# Reshaping a minibinder against RsmD

Our target is the 16S rRNA (guanine(966)-N(2))-methyltransferase RsmD from a Chloroflexota bacterium.

Target sequence: MLLIVTGGIAKGTKLKLPNEKITRPTSQKMRESLFSIIENFKIDYKVVFDMYAGSGMLGIEALSRGAESCVFVESNKRICSVIRSNLISTDLIGKSEIVHASIGRWKASINHDPTLILVDPPFNDEQKWIKIEKSLGDLTSYKDLILVIEHFHKDIAPEFICGINKFRTRRHGDSIISFYKI

Starting minibinder: MMSKEALKELEKYYKKLKKLAKKGRKNLKDKKVHKKMKKLLKKMERFEKENGYEIFYELMKSVIASYSDPKDFVDNVEFLLSRIKKFLKKNQ

In silico complex, binder last:
Amino acid sequence: MLLIVTGGIAKGTKLKLPNEKITRPTSQKMRESLFSIIENFKIDYKVVFDMYAGSGMLGIEALSRGAESCVFVESNKRICSVIRSNLISTDLIGKSEIVHASIGRWKASINHDPTLILVDPPFNDEQKWIKIEKSLGDLTSYKDLILVIEHFHKDIAPEFICGINKFRTRRHGDSIISFYKI
Amino acid sequence: MMSKEALKELEKYYKKLKKLAKKGRKNLKDKKVHKKMKKLLKKMERFEKENGYEIFYELMKSVIASYSDPKDFVDNVEFLLSRIKKFLKKNQ
């Protein structure tokens, strides 16, 4: 499967996949749909978090489409190197911070003030919801923030997480993307 | 939204779980207390399911999944308690 940036200034750039067979990338169609939906919310693409970043595909897509900066959080050091390589290939490294950390232990800094948080946890992690809560805390002070969580279609995503409410879902194949705001 | 009656019941669960979490923190090796916390969390899950609420349901399942690590489990129960406390305060 080709992993290509679908829009923005890095459109058409091929991204490296991690050599791990554990993760499946979000499909090109899902990424296009996701960012089309996000753009319709008319939020300011200032600071983005890409949590469970993997190849960095979602955060790179956001940067390509006009985000000012992105923090990539990834627990595997080898995968962090893949993210760095992809950021160099797309000429987006200068807008990026790569954090080698686990979700649930890494704590989002109030100094970042994100407007878009993208979360793609392992589908089989039964503790993913508490880990997301522990890393992000209470998001009710961020009026213009959208939290986006990709999860397995048979999982029931919480109606309420990090103090904010689910207001939309979209299904594509075996996955659902759930959207949260104040 | 929870009804007034459901909020009262959630508050009862909150108080019971808080007492157990204090005991569990004091002695992380006390398997009986940890088992009581797990049982109470499952009752709280059923309470939400039977009354059509999905506020803490998935978070409680996530906390239960950490049961095998006593420190993680107590940490997660305490975190859940803080979320329930904020929710109860906001809905008064």

Every structure and every verdict on binding here comes from computation, with no experiment behind it.

## Helix 3 and the target's E126 to I130 stretch

We begin with S62→E in the binder's helix 3. This serine hydrogen-bonds to the backbone of target E126 and nestles against Q127, W129 and I130. The replacement is predicted to be strongly deleterious. No reliable bound arrangement emerges, perhaps because glutamate is too long for the space. The starting design remains our template, the best so far, from which each mutant is made and against which it is judged.

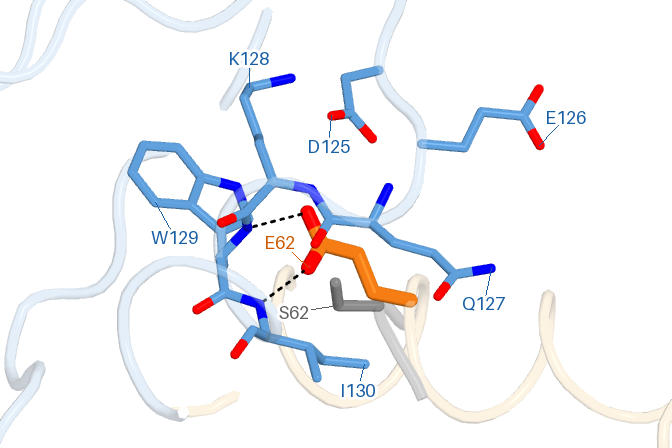
S62→E beside target residues D125 to I130, with the old side chain in gray, the new one in orange and the target's residues in blue. Only one of the repeated predictions is pictured each time, with dashes for its possible hydrogen bonds; the text goes by what most predictions agree on, which may be fewer bonds.

What about S62→F, which trades the same serine contacts for an uncharged ring? This too is predicted to be strongly deleterious. The binder's placement becomes uncertain, which suggests that the trouble goes beyond charge.

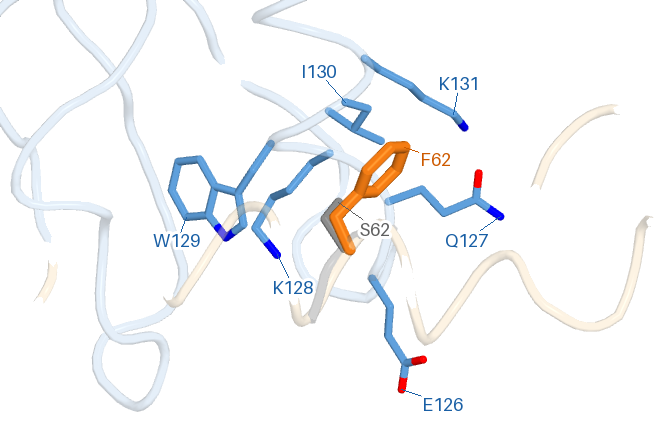
S62→F laid onto the template's pose, near target residues E126 to K131.

## Helices 3 and 4 around target I130

Over in the binder's helix 4, F79→H changes a ring that rests against target I130, E133 and K134. The prediction is strongly beneficial. Histidine keeps those neighbors and adds a hydrogen bond to E133, so a polar ring probably suits this partly charged surface better. Elsewhere, the backbone of binder A65 gains a hydrogen bond to target Q127, and binder R83 gains a salt bridge to target D138. This mutant becomes the template.

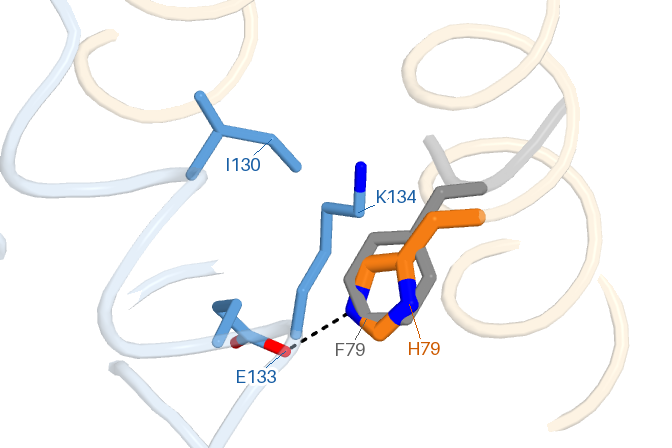
F79→H with target I130, E133 and K134.

Now take V63→I/N76→K/K86→R. Binder V63 and N76 both touch target I130, N76 hydrogen-bonds to target K134, and K86 pairs with target D138. Together, the replacements are predicted to be highly deleterious, leaving no trustworthy complex. A lysine at 76 might repel K134, but we cannot separate its effect from the others.

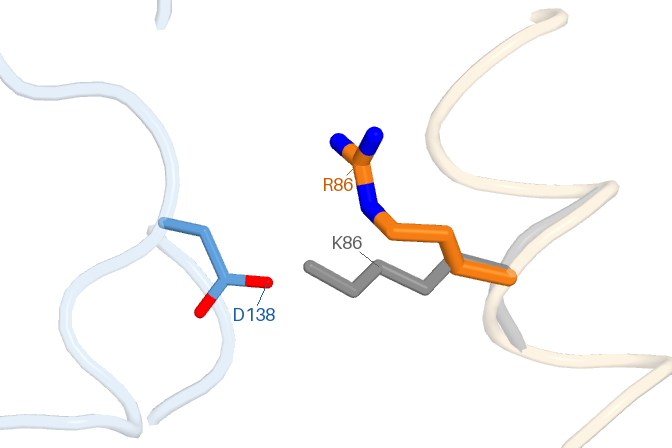
K86→R overlaid on the template's pose, beside target D138.

With S62→K, we return to a serine that, in the current template, hydrogen-bonds to the target backbone at E126, Q127, W129 and I130. Lysine is predicted to be strongly deleterious. The binder finds no convincing position. Since both charges fare badly here, size and lost backbone bonds look like the better explanation.

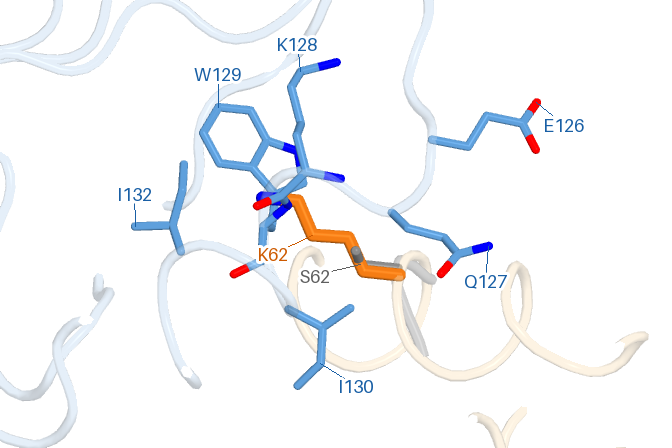
S62→K superimposed on the template's pose, near target E126 to I130 and I132.

S62→Q offers that same stretch of target backbone a neutral amide in place of the hydroxyl. Its predicted effect is severely deleterious, and the binding mode is left unresolved. Being able to hydrogen-bond is apparently insufficient when the polar group sits on a longer arm.

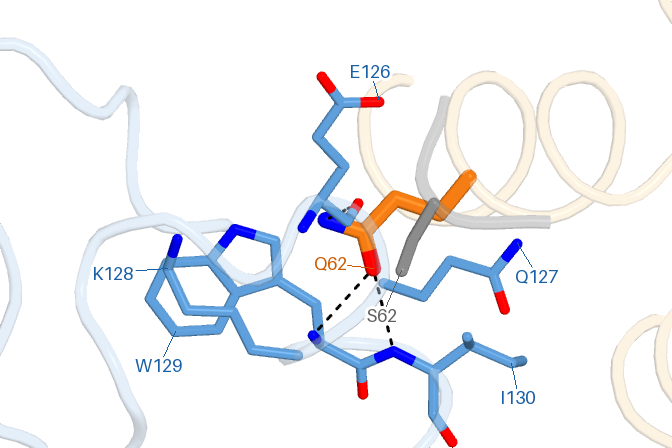
S62→Q among target residues E126 to I130.

The mutant S62→F/D72→H/R83→H spans both helices. Besides the backbone-binding serine, it changes D72, which forms a salt bridge with target K134, and R83, which bridges to target E133 and D138 and touches C162. The combination is predicted to be strongly deleterious, with no dependable docking. Phenylalanine at 62 is already damaging alone in the starting design, so we learn little about the histidines.

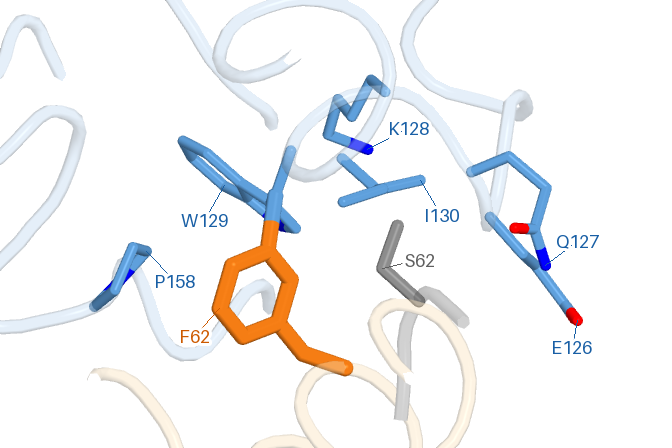
S62→F from the combined mutant, with target E126 to I130 and P158.

Consider A65→E. This helix 3 alanine lies against target E126, and its backbone hydrogen-bonds to Q127. The replacement is predicted to be highly deleterious. Both contacts survive in the model, but the new carboxylate sits close to that of E126, making charge repulsion the likely cost.

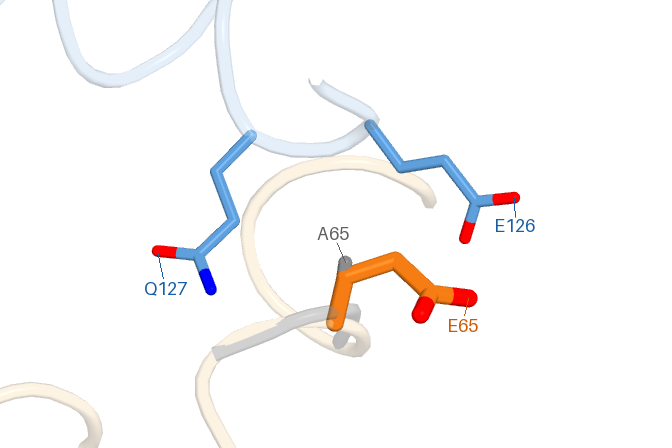
A65→E next to target E126 and Q127.

S62→I puts a branched hydrocarbon where the serine meets the target backbone and the side of W129 and I130. It comes out as strongly deleterious in the prediction, and the complex is poorly defined. Isoleucine adds bulk and removes the hydroxyl, consistent with a tight, polar site.

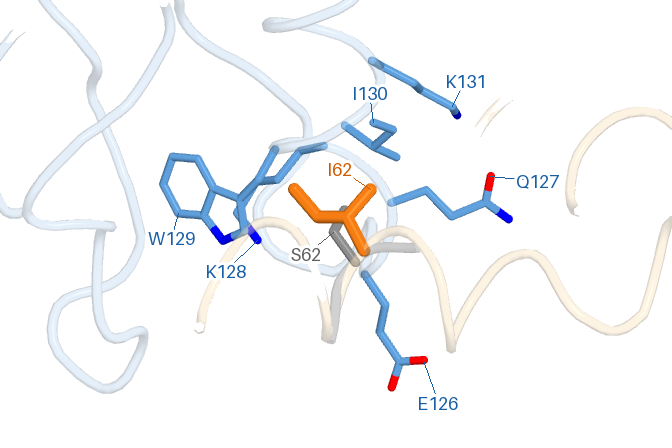
S62→I placed on the template's pose, beside target E126 to K131.

About a turn earlier in helix 3, L59→N changes a leucine that leans on target W129, I130 and E133. Asparagine is predicted to be strongly deleterious. We get no reliable view of its contacts, but a shorter, polar side chain probably covers the tryptophan and isoleucine poorly.

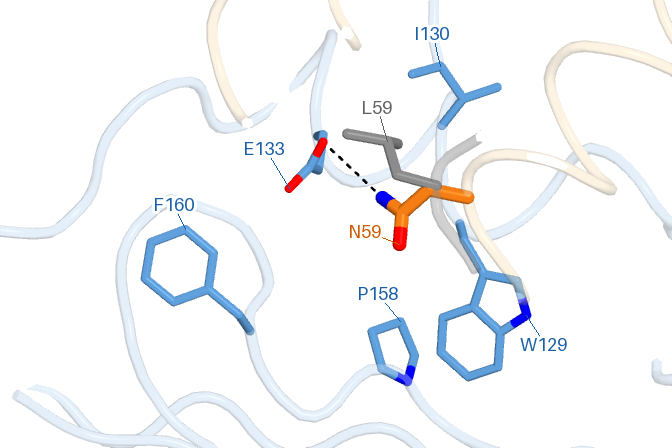
L59→N with target W129, I130, E133, P158 and F160.

N76→L makes the opposite exchange in helix 4, where asparagine touches target I130 and hydrogen-bonds to K134. Here the predicted result is also strongly deleterious. The binder has no settled placement. Leucine could in principle suit I130, but its side chain cannot bond to K134, and that may be the more important job.

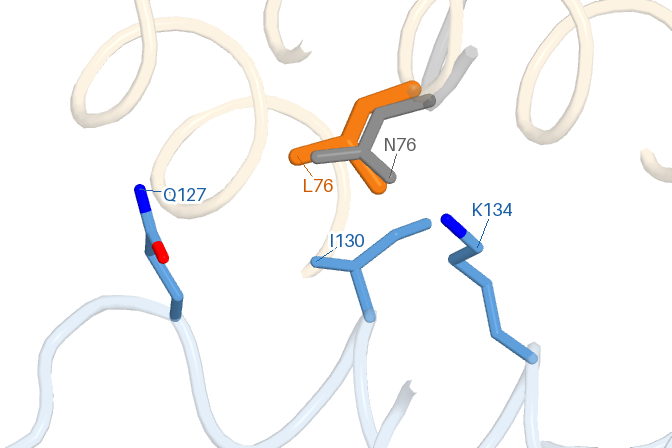
N76→L near target Q127, I130 and K134.

L59→Y/S66→T/N76→L combines that exchange with changes to the leucine beside target W129 and I130 and to a serine that only grazes target Q127. This mutant is predicted to be severely deleterious and yields no credible complex. N76→L could account for that alone, so the other replacements remain unjudged.

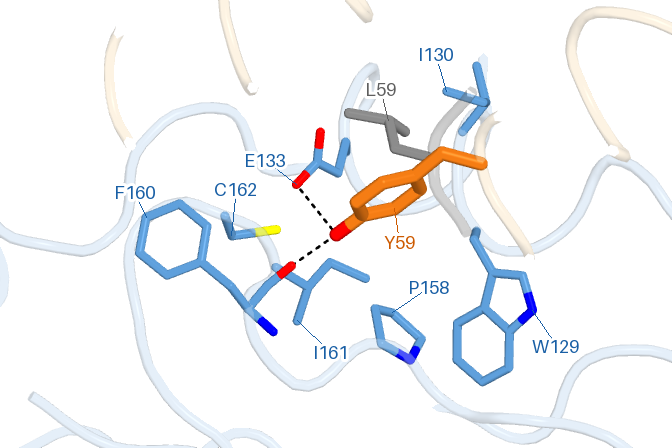
L59→Y with target W129, I130, E133, P158 and F160 to C162.

On its own, L59→H brings a polar ring to the leucine's place against target W129, I130 and E133. The prediction? Strongly deleterious, with the binder's position again in doubt. Taken with the asparagine result, this suggests that the site prefers leucine's nonpolar surface and shape.

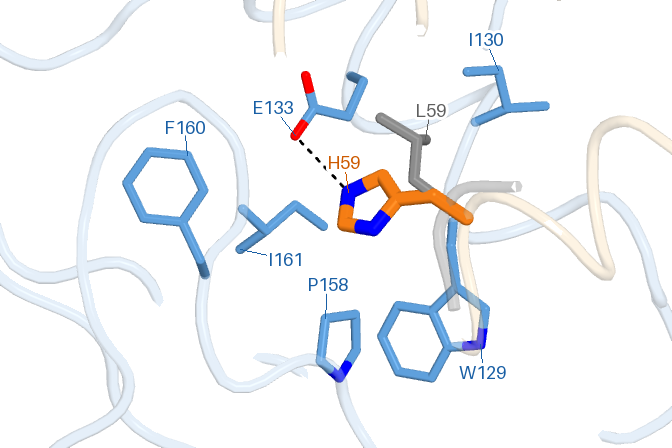
L59→H beside target W129, I130, E133, P158, F160 and I161.

## The target's I156 to C162 loop and its neighbors

In E58→Y/S62→Y/V63→W, three helix 3 residues become aromatic. E58 lies against target I156 and P158, S62 holds the target backbone, and V63 touches target I130. The set is predicted to be highly deleterious. No clear bound geometry remains. Crowding at 62 is a plausible cause, although this mutant does not isolate it.

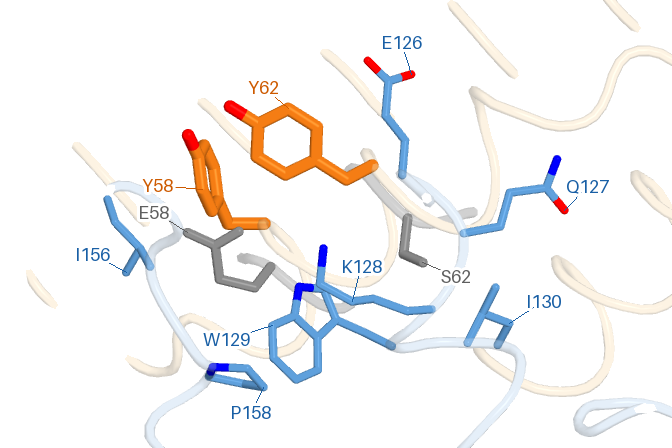
S62→Y and E58→Y laid onto the template's pose, with target E126 to I130, I156 and P158.

E58→Q takes the glutamate beside target I156 and P158 and removes its charge while keeping its length. This is predicted to be beneficial. Glutamine touches the same residues, so the contacts do not explain the gain. A neutral amide may be easier to accommodate by these nonpolar side chains, in a loop that also carries the acidic E159. Q58 joins H79 in the template.

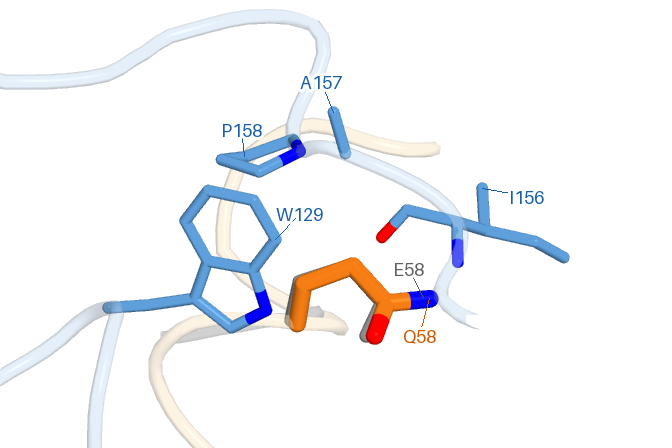
E58→Q with target W129, I156, A157 and P158.

Next comes E54→D/F87→Y/K90→R. E54, in a binder loop, touches target E159. In helix 4, F87 rests on target F160, while K90 has no lasting partner. The predicted effect is beneficial. R90 now forms a salt bridge with target D138 and both touches and hydrogen-bonds to T140. Y87 stays against F160, and D54 stays against E159, with their like charges close together. The arginine's new contacts are a tempting explanation, but the credit belongs to the set, and all three enter the template.

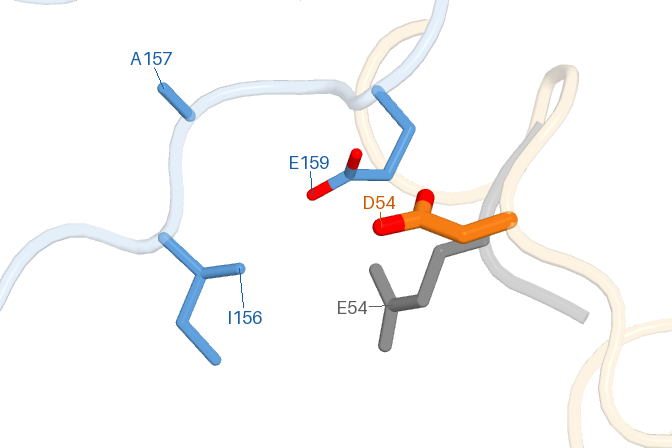
E54→D near target I156, A157 and E159.

Now consider L59→V/A65→L/R83→E. L59 contacts target I130 and E133, and A65 contacts target E126. R83 forms salt bridges with target E133 and D138 and hydrogen-bonds to the backbone of C162. This mutant is predicted to be strongly deleterious, and its binding geometry is uncertain. Putting glutamate between two target acids probably hurts, though the other replacements may contribute. The template stays as it is.

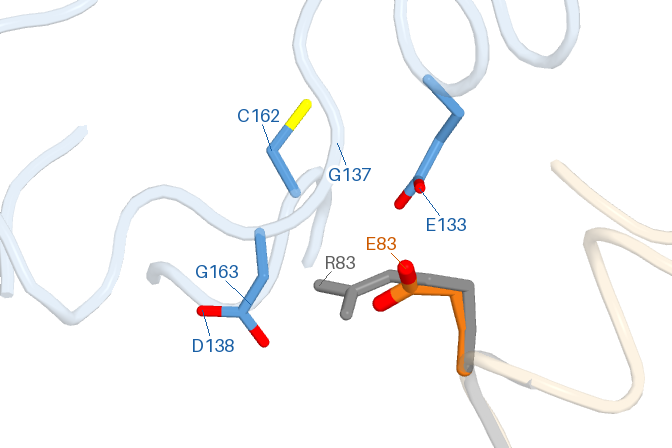
R83→E overlaid on the template's pose, with target E133, G137, D138, C162 and G163.

## The interface as a whole

The best design carries E54→D/E58→Q/F79→H/F87→Y/K90→R. Its interface is modelled with confidence, and relative to the start these replacements are together predicted to be strongly beneficial.

Final sequence: MMSKEALKELEKYYKKLKKLAKKGRKNLKDKKVHKKMKKLLKKMERFEKENGYDIFYQLMKSVIASYSDPKDFVDNVEHLLSRIKKYLKRNQ

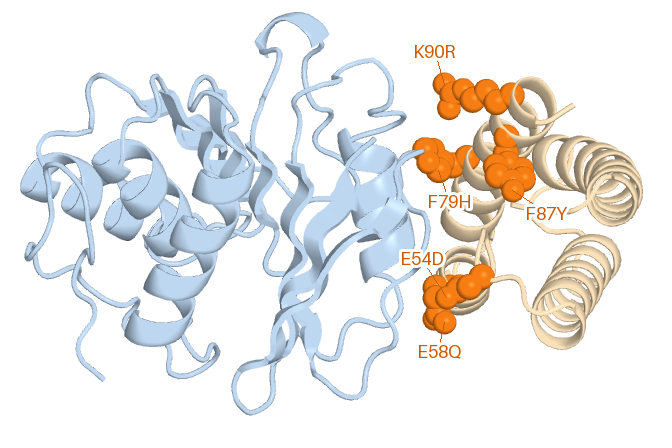
The whole final complex, with the target in pale blue, the binder in pale orange and the side chains that differ from the start as orange spheres.

So what does this target want? On the binder's helix 3, the predictions favor a small serine at 62 to bond with the target backbone, and a nonpolar leucine at 59 against target I130, with V63 alongside. They prefer neutral glutamine to glutamate at 58, and alanine to glutamate at 65.

On helix 4, they favor polar partners for a charged surface: asparagine at 76 for target K134, and histidine at 79 for target E133. The favored design also pairs D72 with target K134, sets R83 and R90 against the target's E133 and D138 patch, and meets target F160 with I55, F56 and Y87, although none of these is tested alone.

The predictions argue against larger side chains at 62, polar ones at 59, leucine at 76 and an acid facing target E126. The replacements they reward keep roughly the original size and shape while adjusting charge or hydrogen bonding.